The target is an HTH cro/C1-type domain-containing protein, or possibly one domain of it.

Target sequence: MGQGTLLFRASLGAVLRAERMRQSMTLRDLSARARVSLGYISEIERGQKEASSELLAALCEALDLPLSSVLRDVSDHVETQELALLPVPGLVERDLRAGDGDVVASAA

Starting minibinder sequence: PSKEEAEEFLRSLVSAGGMSEEVADELKGSSNEKLESYAETAERLVAELKAKGSTDEAEKKYLSGLIDFVDAAHMILAARAQ

Here is the predicted structure of the unmutated complex.
């Protein structure tokens, strides 16, 4: 199984859970709105199942979120996980702190 | 959801620090009437906190914990109804 596939499923699940929690929704609430079973949503949020494009669209609609916003959050989450594999950034971070306090020195 | 799926859900919450093992065990061992009562109480608290509009990080964490608790109770009830 590819590492990118697992990372994507985990990141999508985490983002969807975070959005649901931000809205103070239970799984039952989301299940009712999306017309998708409680267990299936739970599996998606835990990264145990892939969300089909149809299912993802239904979940985004139920959460009242544009698909683009969700994909952006997934991209950010994936990036954070990829960066966690790199060498400890403490040396780089100390250099950045010694620079401009107001300006975030980023690779973006 | 199956009974196995509900148990996996609770295990996931415990592993992530969203629920203690003791609470998960209590829910798994509770009657349907007890679970419904627990969920009803927690749902009322969720509604109250949502209406207040949480901006405090501690309150947001508490609210998340309440939602996880409701979700766990509902997963168990749904699995038992299958």
């Amino acid at each position: 199984m590819g590492q990118g596939t697992l990372l994507f499923r985990a990141s999508l699940g985490a983002v969807l859970r975070a959005e649901r929690m931000r809205q103070s929704m239970t799984l039952r609430d989301l299940s009712a709105r999306a017309r998708v079973s409680l267990g299936y949503i739970s599996e998606i949020e835990r990264g145990q199942k892939e969300a089909s494009s149809e299912l993802l669209a239904a979940l985004c609609e139920a959460l009242d979120l544009p698909l683009s916003s969700v994909l952006r959050d997934v991209s950010d989450h994936v990036e954070t996980q990829e960066l966690a594999l790199l060498p400890v950034p403490g040396l780089v971070e100390r250099d950045l702190r010694a620079g401009d306090g107001d300006v975030v020195a980023s690779a973006a | 959801p199956s009974k196995e799926e509900a148990e996996e859900f609770l295990r996931s919450l415990v592993s992530a620090g969203g629920m203690s093992e003791e609470v998960a065990d209590e829910l798994k061992g509770s009657s349907n009437e007890k679970l419904e009562s627990y969920a009803e109480t927690a749902e009322r608290l969720v509604a109250e906190l949502k209406a207040k509009g949480s901006t405090d990080e501690a309150e947001k964490k508490y609210l998340s914990g309440l939602i996880d608790f409701v979700d766990a109770a509902h997963m168990i009830l749904a699995a038992r109804a299958q």

Every structure and effect described here comes from computational prediction, and none is measured.

What does p.Glu5Asn do in the binder's first helix?

Prediction: The mutant is expected to be a much stronger binder. Glu5 sits against the target's Glu43, putting two negative charges close together. Neutral Asn5 still touches that residue and adds hydrogen bonds to the target's Ser42, Arg46 and Gly39 backbone. Trading repulsion for polar contacts probably explains the gain, and this mutant becomes the reference, the best design so far.

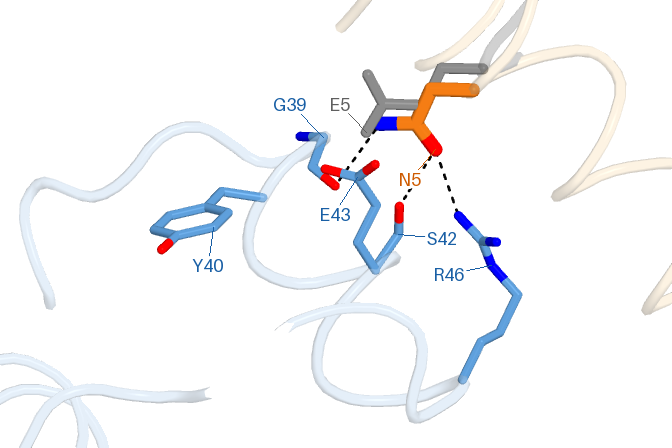
The swap p.Glu5Asn beside target Gly39, Ser42, Glu43 and Arg46, with the old side chain gray, the new one orange and target residues blue. Here and below, any dashes link polar atoms that lie close in one sampled model; the text goes by what most predictions agree on, which may be fewer bonds.

How do p.Phe9Ser in helix 1 and p.His74Glu in helix 4 fare together?

Prediction: The modelled interface improves. Phe9 rests on the target's Leu27 and Ser42, whereas little Ser9 only grazes target Ser42 and Arg46. Glu74 turns the histidine's hydrogen bond with target Arg28 into a salt bridge, while binder Asn5 loses its bond to target Ser42. The charge pairing may help, but neither swap can be credited alone. Both enter the reference.

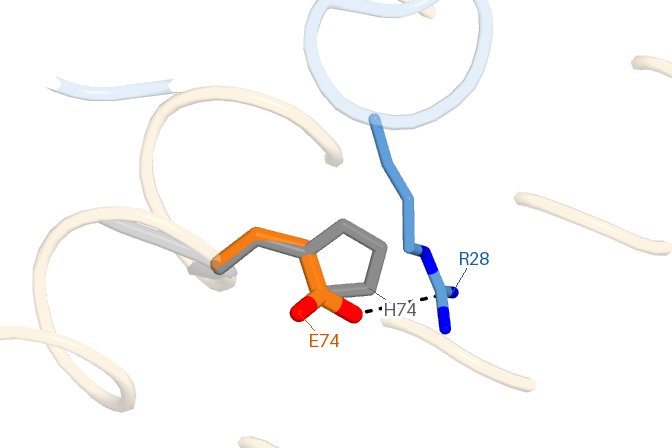
The swap p.His74Glu near target Arg28, with the old binder overlaid on the new pose.

What follows from p.Val23Arg in helix 2 with p.Ile67Leu in helix 4?

Prediction: The pair is predicted to weaken binding greatly. Val23 has no lasting contact with the target, while Ile67 lies against target Met21, Ser24 and Thr26. The mutant cannot be placed reliably, so its contacts are unknown. Leucine's different branching may fit poorly, or arginine may disturb the binder's fold. The reference stands.

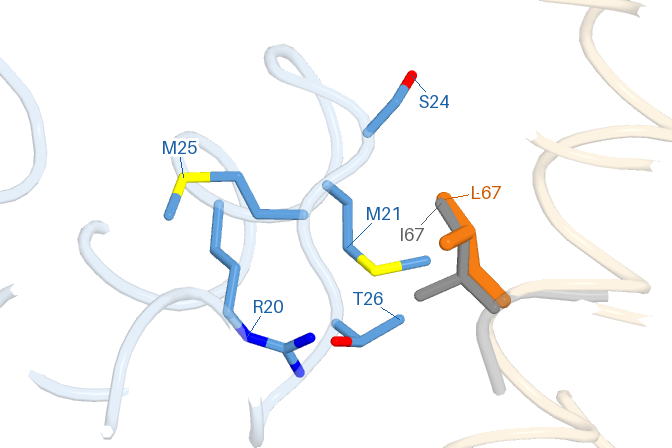
The swap p.Ile67Leu near target Met21, Ser24 and Thr26, overlaid on the earlier pose.

What about p.Ser12Tyr in helix 1 plus p.Ala72Ser in helix 4?

Prediction: The predicted effect is positive. Ser12 touches only the target's Arg46, but Tyr12 reaches target Arg17 as well, and aromatic rings generally sit well against arginine. Position 72 stays clear of the target with either residue. Tyrosine is thus the likelier contributor, though it is not tried alone. Both swaps are carried forward.

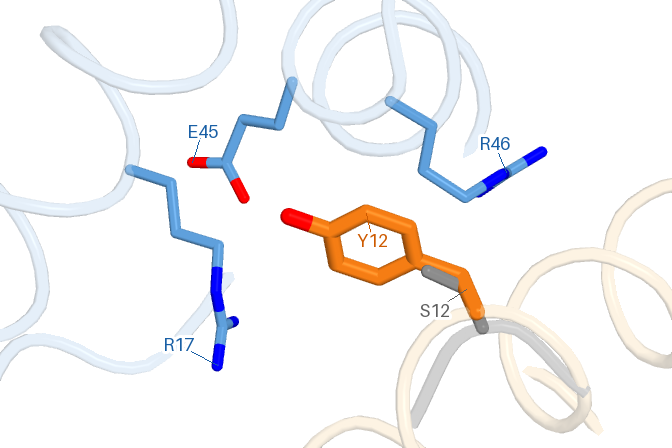
The swap p.Ser12Tyr with target Arg17, Glu45 and Arg46.

How does the binder respond to p.Glu8Asp in helix 1 and p.Glu43Val in helix 3?

Prediction: The modelled interface is about as good as before. Binder Glu8 forms a salt bridge with target Arg46, and binder Glu43 forms one with target Arg28. The shorter Asp8 hardly reaches its partner, and Val43 makes no consistent contact. Both bridges seem dispensable, perhaps because other binder residues also engage these arginines. The reference is unchanged.

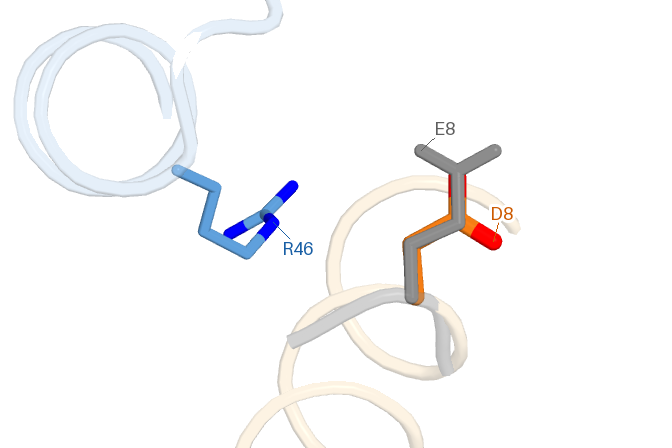
The swap p.Glu8Asp beside target Arg46.

What happens when p.Glu8Asn is combined with p.Ile67Glu?

Prediction: This mutant is expected to be a far weaker binder, and its position on the target is uncertain. Asn8 lacks the charge that pairs with target Arg46, while Glu67 brings a charge where isoleucine covers target Met21, Ser24 and Thr26. Since the previous mutant tolerates losing the Arg46 bridge, position 67 is the stronger suspect. Neither swap is kept.

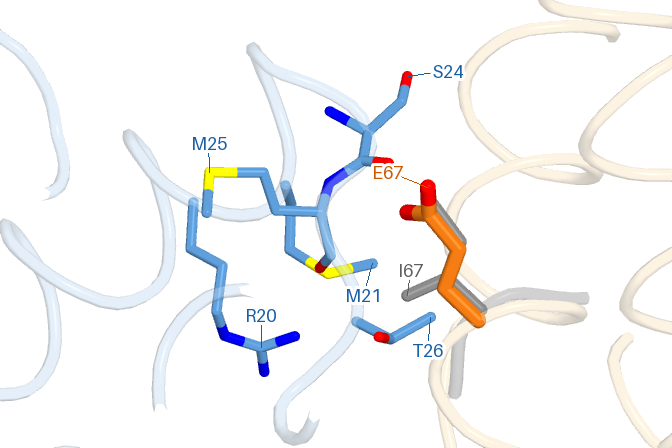
The swap p.Ile67Glu among target Met21, Ser24 and Thr26, overlaid on the earlier pose.

What is the effect of p.Ser9Phe, which restores the starting residue?

Prediction: The swap is predicted to diminish binding sharply. Ser9 skims the target's Ser42 and Arg46, but Phe9 now finds no stable contact. Binder Pro1 loses target Gly39, and binder Asn5 loses both the Gly39 backbone bond and its contact with target Glu43. A ring that earlier designs accommodate may now displace helix 1, possibly because Tyr12 sits one turn away. Ser9 stays.

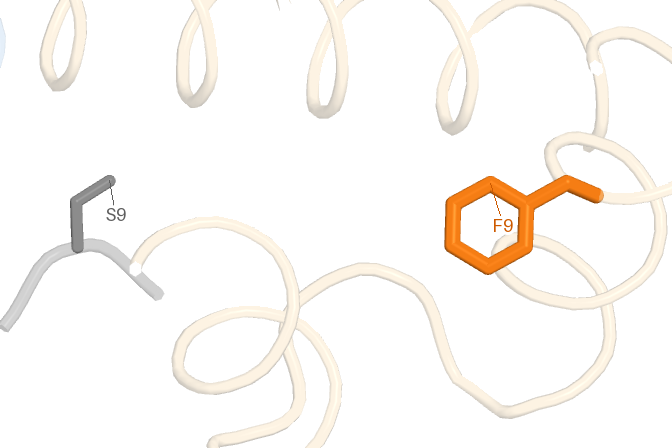
The swap p.Ser9Phe, with the old binder overlaid on the new pose and no target residue near enough to draw.

How does p.Met75Asn in helix 4 play out?

Prediction: The modelled interface deteriorates badly. Met75 nestles among the target's Leu27, Leu38, Gly39 and Ser42, whereas Asn75 offers just a hydrogen bond to Ser42. The binder shifts, its Glu74 meets target Leu38, and its Pro1 and Asn5 lose their contacts with target Gly39 and Glu43. This leucine-lined patch apparently needs a long, nonpolar side chain. The reference keeps methionine.

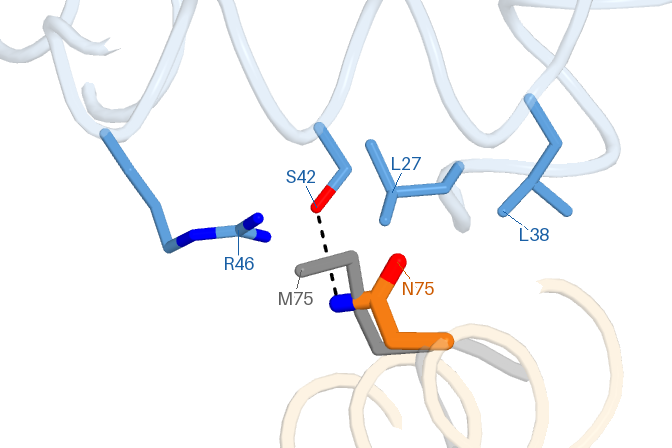
The swap p.Met75Asn near target Leu27, Leu38 and Ser42, with the old binder overlaid on the new pose.

What does p.Glu74Ile do next door?

Prediction: Binding is predicted to stay about the same. Glu74's salt bridge with target Arg28 gives way to Ile74 lying against target Arg28 and Leu38. The added nonpolar contact may make up for the lost charge pair. Glu74 remains in the reference.

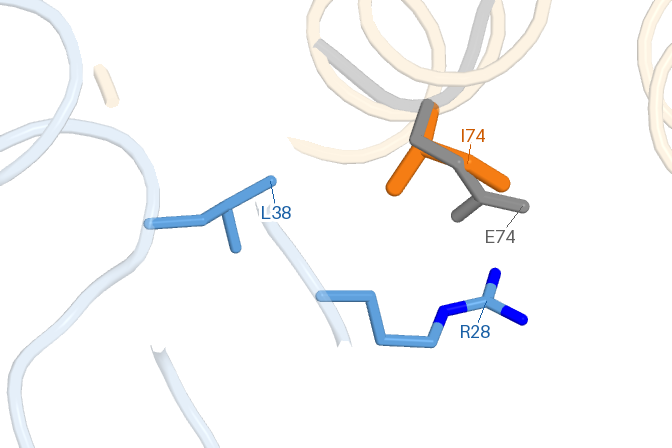
The swap p.Glu74Ile with target Arg28 and Leu38.

Where does p.Lys50Ile in helix 3 lead?

Prediction: The predicted effect is strongly negative. Lys50 leans on the target's Ser24, in a loop, and donates a hydrogen bond to its backbone. With Ile50, no dependable binding arrangement emerges. Isoleucine is shorter and has no side-chain donor, so it probably cannot hold this loop. The swap is dropped.

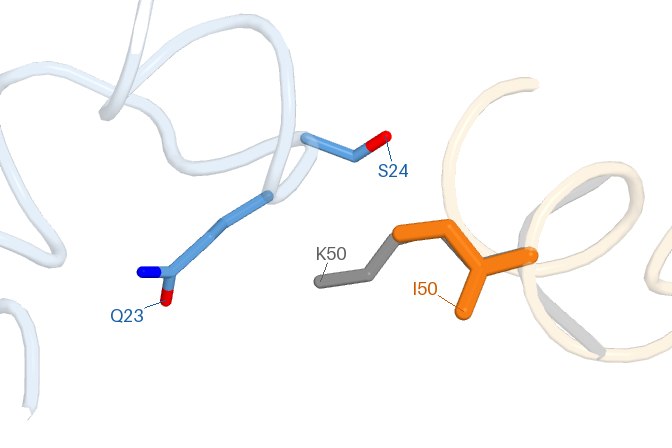
The swap p.Lys50Ile near target Gln23 and Ser24, overlaid on the earlier pose.

How does p.Ser9Lys compare with the reference?

Prediction: It is predicted to weaken binding substantially. Where Ser9 makes only slight contact, Lys9 presses on target Arg46 and brings its positive charge near target Arg17 and Arg20. Binder Glu74 gains packing against target Arg28, but binder Lys50 loses its bond to the target Ser24 backbone, and binder Met75 leaves target Gly39. Repulsion probably adds to the size problem suggested by phenylalanine. Serine is retained.

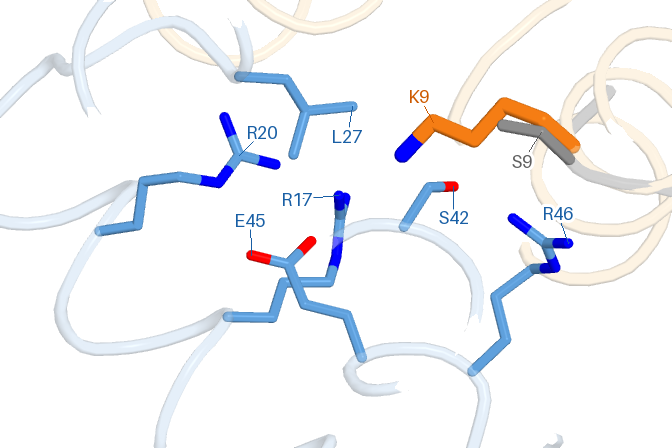
The swap p.Ser9Lys with target Arg17, Arg20 and Arg46.

What comes of p.Asp71Asn in helix 4?

Prediction: A much weaker binder is expected. Asp71 forms a salt bridge with target Arg20, touches target Thr26 and Leu27, and accepts a hydrogen bond from the Leu27 backbone. The mutant has no trustworthy placement. Asparagine is nearly the same size, so the lost negative charge is the likely cause. The reference keeps Asp71.

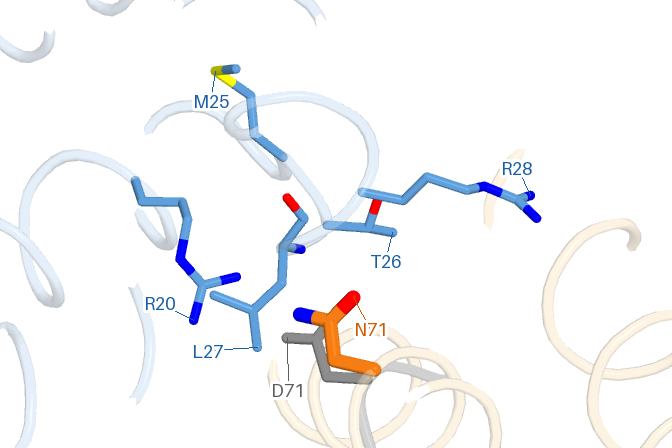
The swap p.Asp71Asn near target Arg20, Thr26 and Leu27, overlaid on the earlier pose.

What if p.Glu8Tyr accompanies p.Asp68Met in helix 4?

Prediction: The modelled interface deteriorates severely. Glu8 and Asp68 form salt bridges with target Arg46 and Arg17, respectively, and neither replacement is charged. How the mutant would dock is unresolved. Lost charge pairing or added bulk could be responsible, and the swaps' shares cannot be separated. Both are discarded.

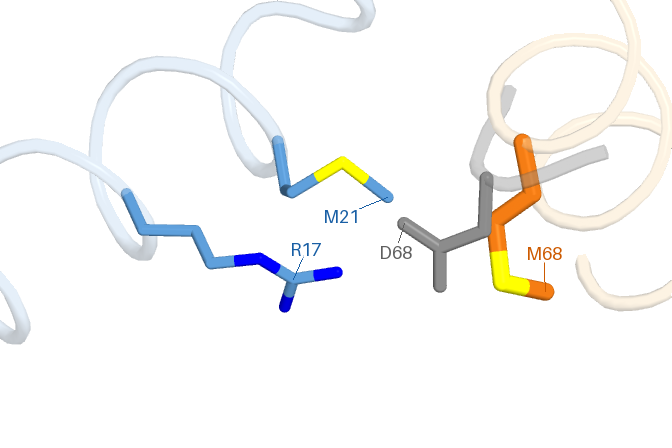
The swap p.Asp68Met beside target Arg17 and Met21.

And how does p.Lys50Ile fare alongside p.Asp71Glu?

Prediction: Together they are predicted to diminish binding greatly, leaving no reliable model of the complex. Ile50 gives up the donor for the target's Ser24 backbone. Glu71 keeps the charge that suits target Arg20, but its extra length may spoil the bond to the target's Leu27 backbone. Because p.Lys50Ile is already very damaging alone, this says little about glutamate. The reference holds.

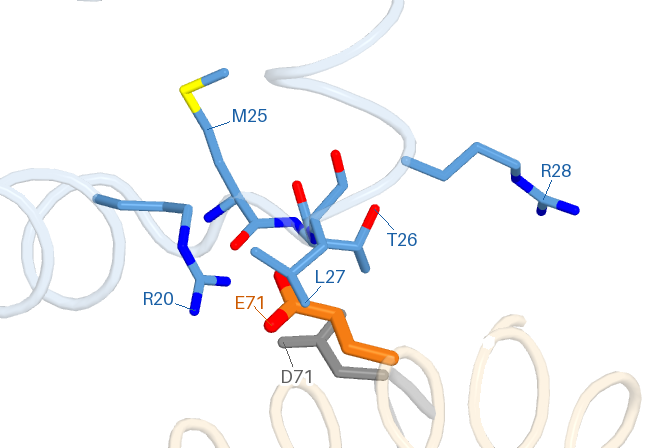
The swap p.Asp71Glu near target Arg20, Thr26 and Leu27, overlaid on the earlier pose.

What does p.Glu8Trp do on its own?

Prediction: Its predicted effect is large and negative. Glu8's bridge to target Arg46 disappears, and Trp8 settles on no target residue. Binder Asn5 loses target Gly39 and Glu43, and binder Tyr12 loses target Arg46. As the Asp8 mutant manages without the bridge, the bulky ring may be unseating helix 1, though the lost charge could also matter. Glu8 is kept.

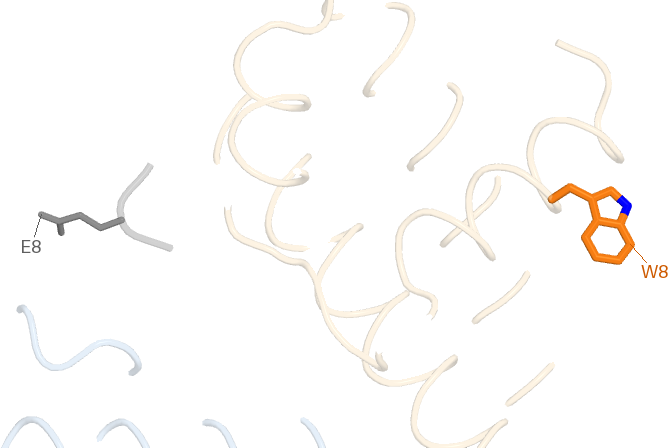
The swap p.Glu8Trp, with the old binder overlaid on the new pose and no target residue within drawing range.

What results from p.Lys50Phe with p.Ile67Val?

Prediction: The pair is expected to make a far weaker binder, whose contacts cannot be read reliably. Phenylalanine cannot supply lysine's hydrogen bond to the target's Ser24 backbone, and valine offers less surface than isoleucine to target Met21, Ser24 and Thr26. Either could loosen the hold on that loop. Neither is adopted.

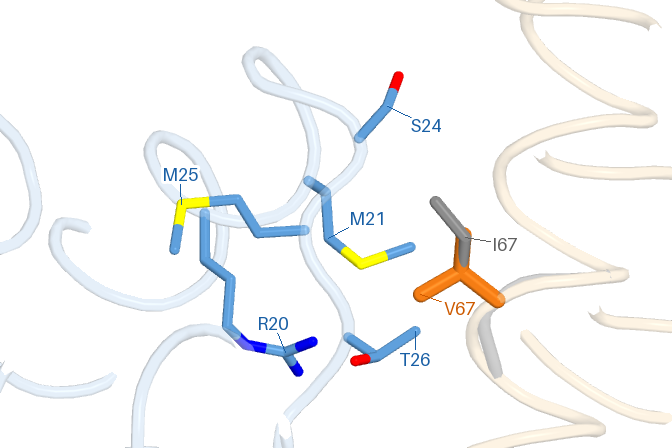
The swap p.Ile67Val near target Met21, Ser24 and Thr26, overlaid on the earlier pose.

The best design overall carries p.Glu5Asn, p.Phe9Ser, p.Ser12Tyr, p.Ala72Ser and p.His74Glu. Its interface is modelled with confidence, and it is expected to be a much stronger binder than the start.

Final sequence: PSKENAEESLRYLVSAGGMSEEVADELKGSSNEKLESYAETAERLVAELKAKGSTDEAEKKYLSGLIDFVDSAEMILAARAQ

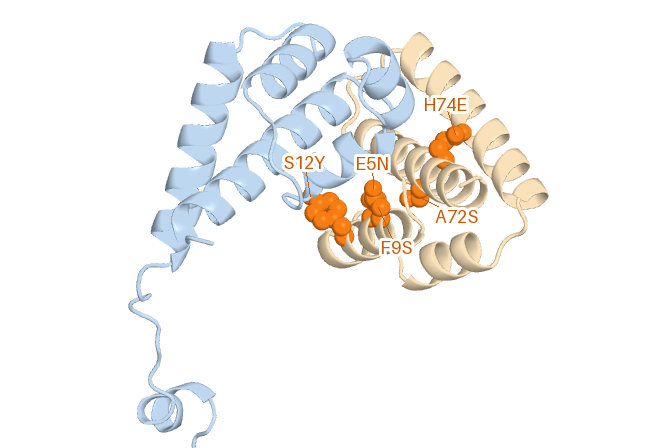
The final complex, with the target pale blue, the binder pale orange and side chains that differ from the start as orange spheres.

For this target, the predictions favor a binder whose helix 4 sets negatively charged Asp71 against target Arg20 and the Leu27 backbone, and long, nonpolar Met75 against target Leu27 and Leu38. Binder Lys50 supplies reach and a hydrogen-bond donor for the target's Ser24 backbone. Binder Ile67, on target Met21 and Thr26, and Asp68, paired with target Arg17, also seem worth keeping, although they are changed only alongside other swaps. Position 74, facing target Arg28, accepts either glutamate or isoleucine.

In helix 1, the predictions favor neutral, polar Asn5 beside target Glu43, an acidic residue at 8, a small one at 9 and, more tentatively, aromatic Tyr12 against target Arg17 and Arg46. They argue against like charges across the interface, bulky rings at binder positions 8 and 9, a nonpolar residue at 50, a neutral one at 71 and a short, polar one at 75.